The target was a lipoprotein from Verrucomicrobiota.

Target sequence: MAKSRSAYILLSMLFLLGACMENEKPVTLGMSLIDKKISMTKSKVNELNVEVYLISEEEATGELLAKAMDINSLEIGRAKQALTLGKDEAKLITFTFDTNVEMDLVTKFVIDFRKE

Starting nanobody, numbered sequentially along the chain: QVQLQESGGGLVQPGGSLRLSCAASGLTSSIFAMGWFRQAPGKEREFVAMIFSENGITDYADSVKGRFTISRDNGKNTVYLQMDSLKPEDTAVYYCAAAVEPPSRYKRPESYDSWGQGTQVTVSS

Predicted structure:
Amino acid sequence: MAKSRSAYILLSMLFLLGACMENEKPVTLGMSLIDKKISMTKSKVNELNVEVYLISEEEATGELLAKAMDINSLEIGRAKQALTLGKDEAKLITFTFDTNVEMDLVTKFVIDFRKE
Amino acid sequence: QVQLQESGGGLVQPGGSLRLSCAASGLTSSIFAMGWFRQAPGKEREFVAMIFSENGITDYADSVKGRFTISRDNGKNTVYLQMDSLKPEDTAVYYCAAAVEPPSRYKRPESYDSWGQGTQVTVSS
């Protein structure tokens, strides 16, 4: 019952193929958001701005942290936003990264949440 | 502009099923969310179900969870409401709705920009 390392390679190649779809850098919710039953229905990346539309099954109050990650999964920028959502509410959140962030090096964004 | 056309309403016995359809036309690429509302005589229009366009996430009113299912076709221009285990209290005019801006309160009718003309669903013995 040996698990093949080919599965990891295939998953990595599928991930890279998604990154090669040029104008739509992936935005992923970290486990801290998923654990709070917060979902993202839409994302849009435009220059220094990352917009996400978040919905919550339960009330949620806390801080969002958007991390800009390079090809080696190293964080090269971050932006913060407060989040207050009631049950069955949705909110459009815009993260604006500092102008010194090398956005051309960013391959993905990861959003984390800290409950207040 | 988005235009919506419902179909599939009718008379059904308690415990029966109906499937409603809502065909969207016009600037359908601008649709952010589609949903169903209903209005019984003398009552306010109330939320039934909705689906977000980009990733297909759905939500339902508590009164219909487990009995109704919202879905859409591959082209994303037609939304369906499968209604199972129908009860007399489901009797209403059912309206399809679409939002072209991200709604902050997606269970409220005020968040939807376009509306169909409605289709009657009657559940009676």

All structures and outcomes described here were computed, and none was confirmed by experiment.

## Design 1

The nanobody substitutions I57S, S104T and Y106W were together predicted to impair binding. In the starting binder, I57 in CDR2 rested against target T41. In CDR3, S104 shared a main-chain hydrogen bond with target A90, and Y106 lay against target I55, D88 and A90. The variant could not be placed reliably, so no single cause could be identified, and the starting design was kept.

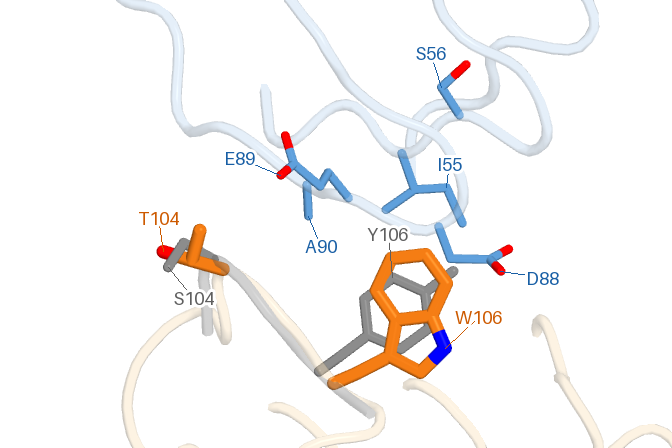
Binder Y106W and S104T near target I55, D88 and A90, with old side chains in gray, new ones in orange and target residues in blue. In every panel, a dashed line is a polar contact in that particular model; the description keeps to bonds found in a majority of the models.

## Design 2

Combining F32W, E54W, P103Y and K107H was also predicted to impair binding. Binder F32 in CDR1 had touched target K42 and Y53, and binder E54 had touched K42. The backbone of binder P103 had hydrogen-bonded to target Y53, while binder K107 made a salt bridge with target D88. No dependable complex emerged, but added bulk and the loss of lysine's charge were plausible costs.

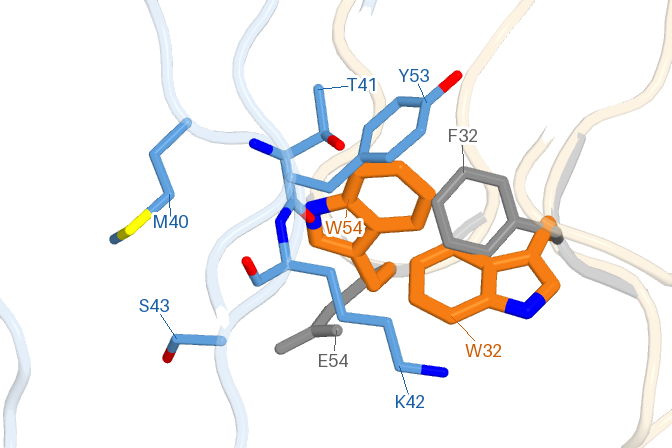
Binder E54W and F32W, overlaid on the earlier pose near target K42 and Y53.

## Design 3

E54D, N55K and R105Y were predicted to improve binding, making this the best design so far. Binder D54 kept the contact with target K42. Binder N55 had touched target T41 and hydrogen-bonded to the M40 backbone, whereas the longer lysine lay along target M40, T41 and K42 and formed a main-chain hydrogen bond with T41. At binder position 105, packing against target E89 replaced a salt bridge. Broader surface contact may have outweighed the lost ion pair.

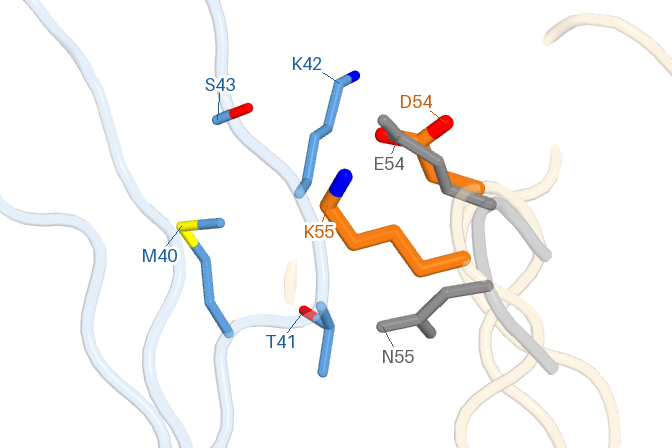
Binder N55K and E54D beside target M40, T41 and K42.

## Design 4

The pair S104Y and Y106K was predicted to impair binding severely and was discarded. Binder S104 had bonded to target A90 through its backbone, and binder Y106 had covered target I55 and D88. Although the new arrangement was uncertain, a large ring may have hindered the close approach of the backbones, or lysine may have been a poor replacement for an aromatic surface.

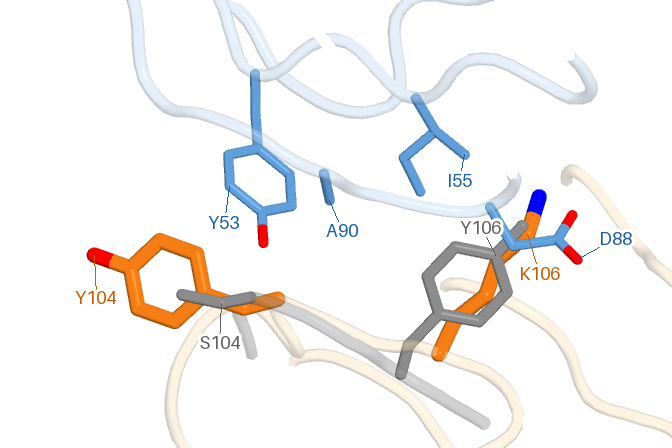
Binder S104Y and Y106K with target I55, D88 and A90.

## Design 5

D59S, P102G, P103V and S104G were predicted to improve binding, and all were carried forward. Binder D59 had sat near target D88, so the neutral serine, which made no persistent contact, may have relieved repulsion. Binder G102 only grazed target Y53, A90 and K91, where proline had pressed against Y53. Position 103 of the binder traded its backbone hydrogen bond to target Y53 for valine packing against target Y53, A90, K91 and L92, a patch with ample nonpolar surface. Binder G104 preserved the main-chain bond to target A90. The individual contributions could not be separated.

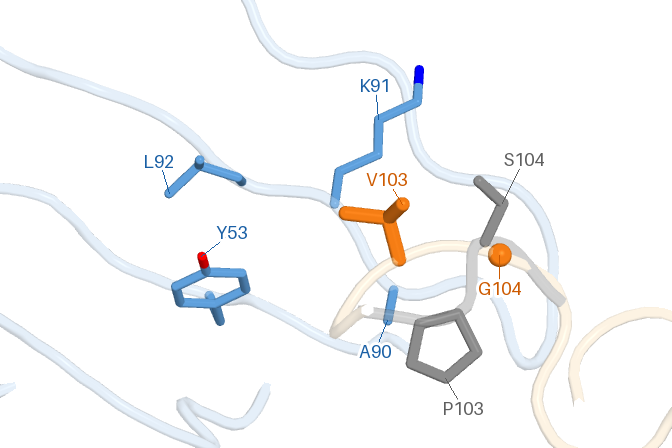
Binder P103V and S104G with target Y53, A90, K91 and L92.

## Design 6

With F52Y, Y105H and K107F, binding was predicted to be greatly impaired, and design 5 stood. Binder F52 had rested on target T41 and I55, binder Y105 had touched and hydrogen-bonded to target E89, and binder K107 had paired with target D88. The new contacts were unresolved, but phenylalanine could not supply that salt bridge, and a hydroxyl at position 52 may have been costly to bury.

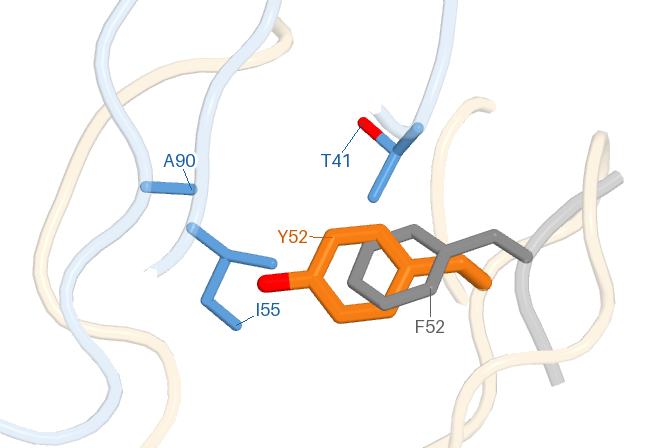
Binder F52Y near target T41, I55 and A90.

## Design 7

F32N, F52Q and I57L were likewise predicted to impair binding strongly. The original binder residues had together covered target T41, K42, Y53 and I55. Replacing both rings with polar amides probably removed useful packing, although without a trustworthy complex this remained an inference, and the effect of leucine was unknown.

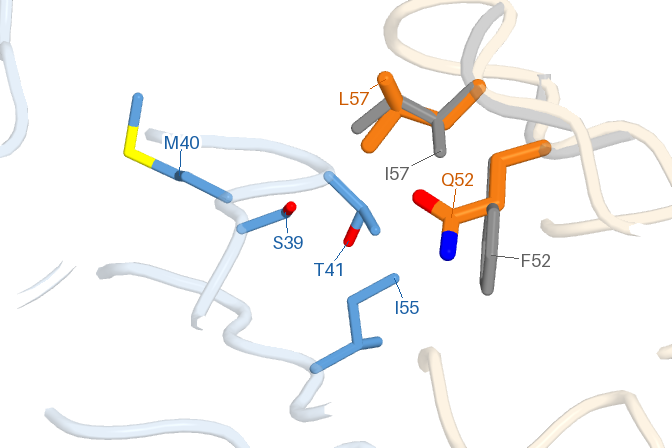
Binder I57L and F52Q, superimposed on the earlier pose near target T41 and I55.

## Design 8

S29D in CDR1 and V100F in CDR3 were predicted to improve binding, and this became the best design so far. Neither binder position touched the target consistently before or after the change, so the contacts did not explain the gain.

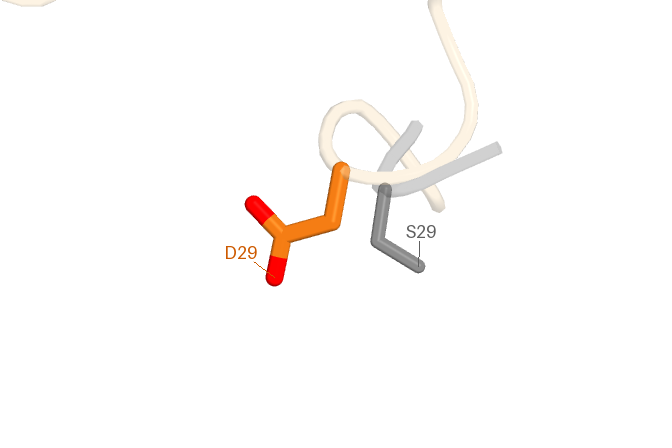
Binder S29D, with no target residue close enough to be drawn.

## Design 9

The single reversion Y105R was predicted to impair binding. Binder Y105 had lain against target E89 and hydrogen-bonded to it. Arginine also touched that glutamate, formed a salt bridge with it and hydrogen-bonded to the backbone of target K87. These attractive-looking interactions may not have repaid the cost of desolvating and ordering a flexible, charged side chain. Tyrosine was retained.

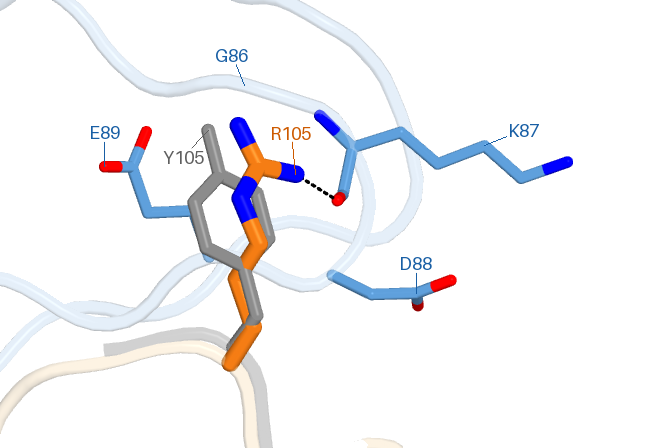
Binder Y105R beside target K87, D88 and E89.

## Design 10

D54L, G102R and Y106R were predicted to impair binding sharply, leaving design 8 in place. Binder D54 had contacted target K42, binder G102 had brushed target Y53 and A90, and binder Y106 had lain on target I55 and D88. The variant's position was uncertain. Possible costs included losing an acid beside a lysine, crowding the loop and removing a ring.

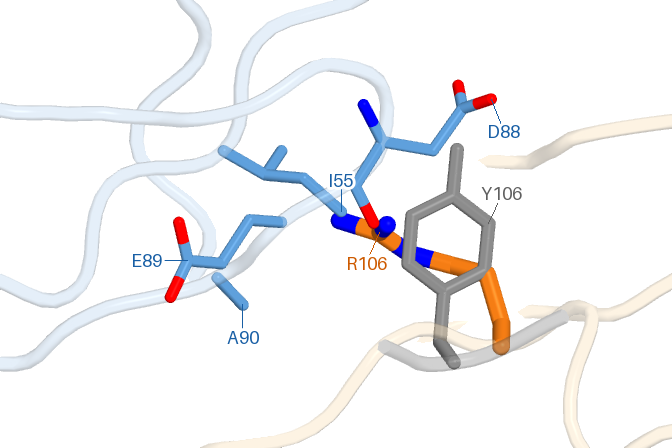
Binder Y106R, laid onto the earlier pose near target I55, D88 and A90.

## Design 11

Together, D54T, Y105R and Y106R were predicted to impair binding severely. The replaced binder residues had contacted target K42, E89, I55 and D88, and no reliable new contacts could be assigned. Y105R alone had done less harm, which suggested a further penalty from D54T, Y106R or both.

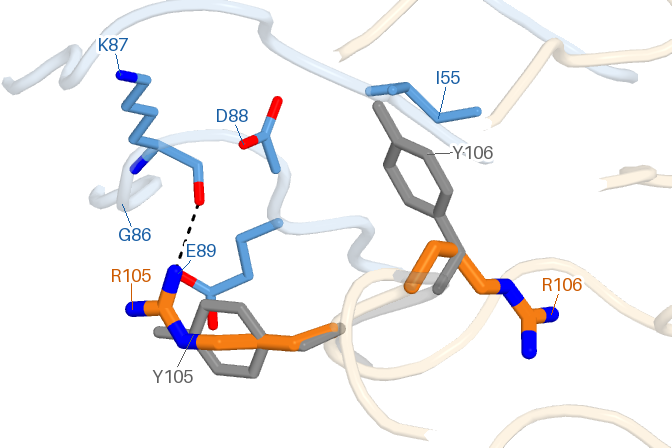
Binder Y105R and Y106R with target I55, D88 and E89.

## Design 12

Introducing F52L, G102E and Y106T was predicted to impair binding greatly. Binder F52 and Y106 had both leaned on target I55, while binder G102 had made only glancing contact. The complex was poorly defined, but smaller residues may have left the target isoleucine uncovered, and glutamate may have fitted badly where glycine had been.

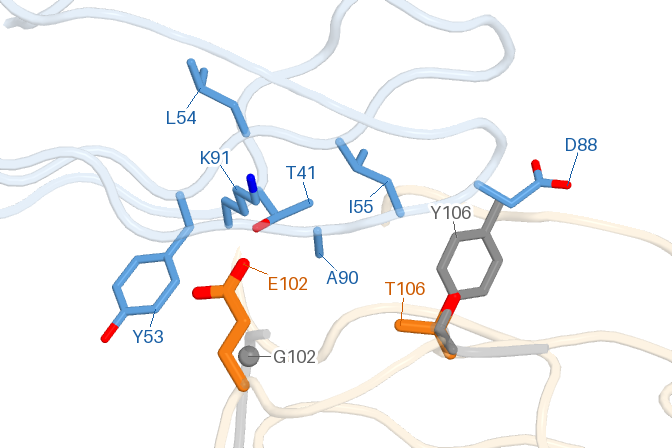
Binder G102E and Y106T, overlaid on the earlier pose near target Y53, I55, D88 and A90.

## Design 13

D54R with G104L was also predicted to impair binding strongly, and no settled arrangement was found. Arginine would have put a positive charge where binder D54 had met target K42. Leucine would have added bulk where the binder backbone bonded to target A90, as tyrosine would have in design 4. Either could have contributed.

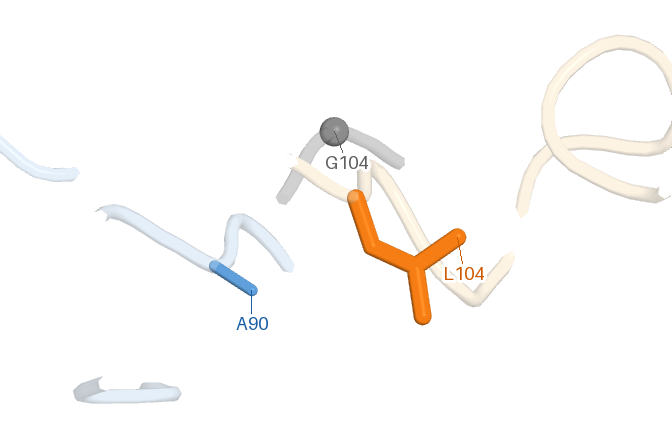
Binder G104L beside target A90.

## Design 14

The set F32I, G104T, Y105D and Y106W was predicted to impair binding severely, so design 8 remained the best design so far. The affected binder positions had contacted target K42, Y53, I55 and the stretch from D88 to A90. The variant could not be positioned with confidence. Repulsion between the new aspartate and target D88 and E89 was one possible cause, alongside the changes in side-chain shape.

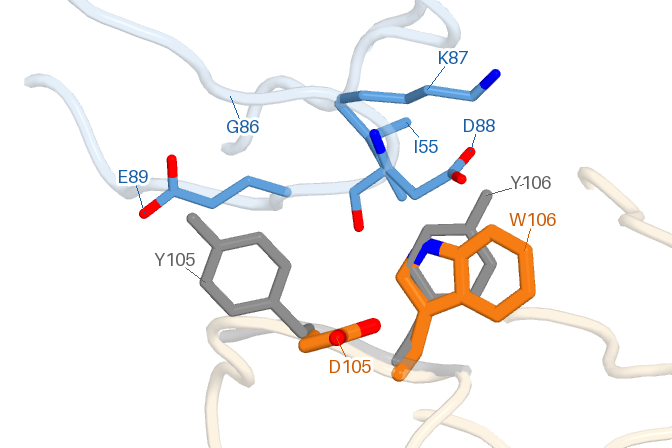
Binder Y106W and Y105D, superimposed on the earlier pose near target I55, D88 and E89.

## Design 15

On its own, Y106F was predicted to improve binding, and it was adopted. Binder Y106 had touched target I55 and D88, whereas phenylalanine settled against target A90. The neighboring binder Y105 gained contact with target D88 and lost its hydrogen bond to target E89. Removing just the hydroxyl may have let the ring find a better nonpolar fit, with the adjacent residue adjusting in turn.

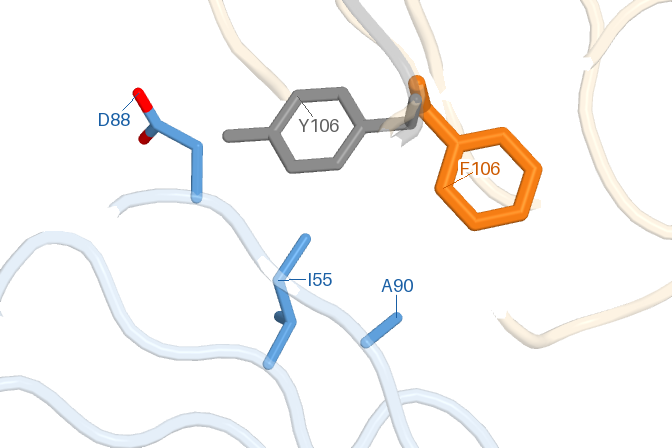
Binder Y106F with target I55, D88 and A90.

## Design 16

Relative to design 15, F52R, G102H and Y105H were predicted to impair binding greatly and were not kept. Binder F52 had covered target T41 and I55, binder G102 had skimmed target Y53 and A90, and binder Y105 had rested on target D88 and E89. The new geometry was unreliable, but a charge beside the nonpolar target I55 and added bulk in CDR3 were plausible liabilities.

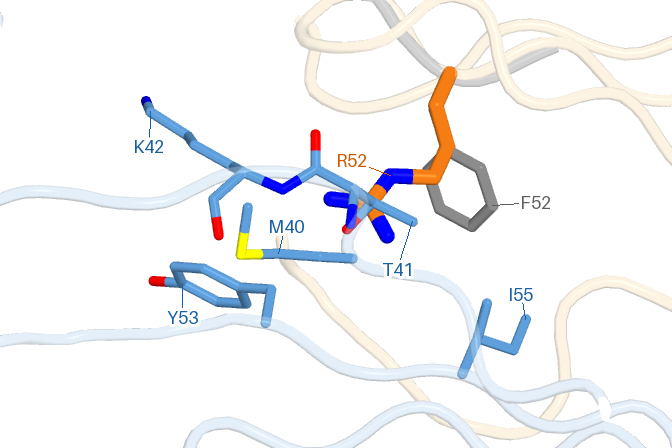
Binder F52R, laid onto the earlier pose near target T41, Y53 and I55.

## The resulting binder

Design 15 was the best overall and was predicted to bind far better than the starting nanobody. It carried S29D, E54D, N55K, D59S, V100F, P102G, P103V, S104G, R105Y and Y106F.

Final sequence: QVQLQESGGGLVQPGGSLRLSCAASGLTDSIFAMGWFRQAPGKEREFVAMIFSDKGITSYADSVKGRFTISRDNGKNTVYLQMDSLKPEDTAVYYCAAAFEGVGYFKRPESYDSWGQGTQVTVSS

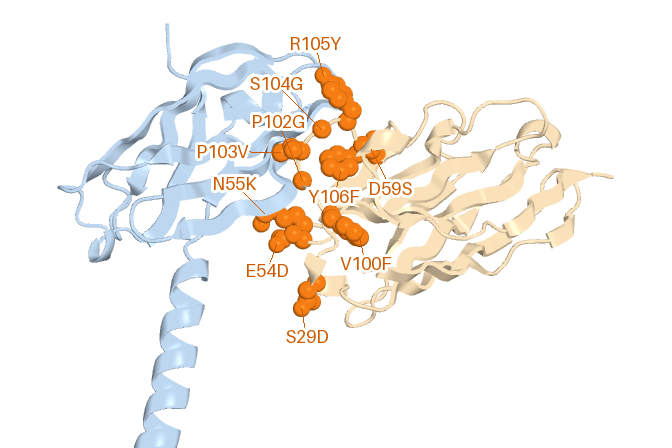
The final complex, with the target in pale blue, the binder in pale orange and side chains that differ from the start as orange spheres.

The predictions favored a binder that covered the target's strands with aromatic and aliphatic side chains. In CDR1 and CDR2, this meant F32 against target K42 and Y53, F52 against target T41 and I55, and I57 against target T41. These were supported by a short acid at 54 beside target K42 and a long lysine at 55 along target M40 and T41.

In CDR3, the predictions favored glycine at 102, valine at 103 against target Y53, K91 and L92, and a small residue at 104, whose backbone bonded to target A90. Lysine at 107 supplied the salt bridge to target D88. The clearest preferences, each isolated by a single substitution, were tyrosine over arginine at 105 and phenylalanine over tyrosine at 106.

Designs were disfavored when they removed the binder's rings at 32, 52 or 106, put bulky residues at 102 or 104, or gave up the acid at 54 or the lysine at 107. Because those substitutions always came with others, they marked likely hazards rather than established individual effects.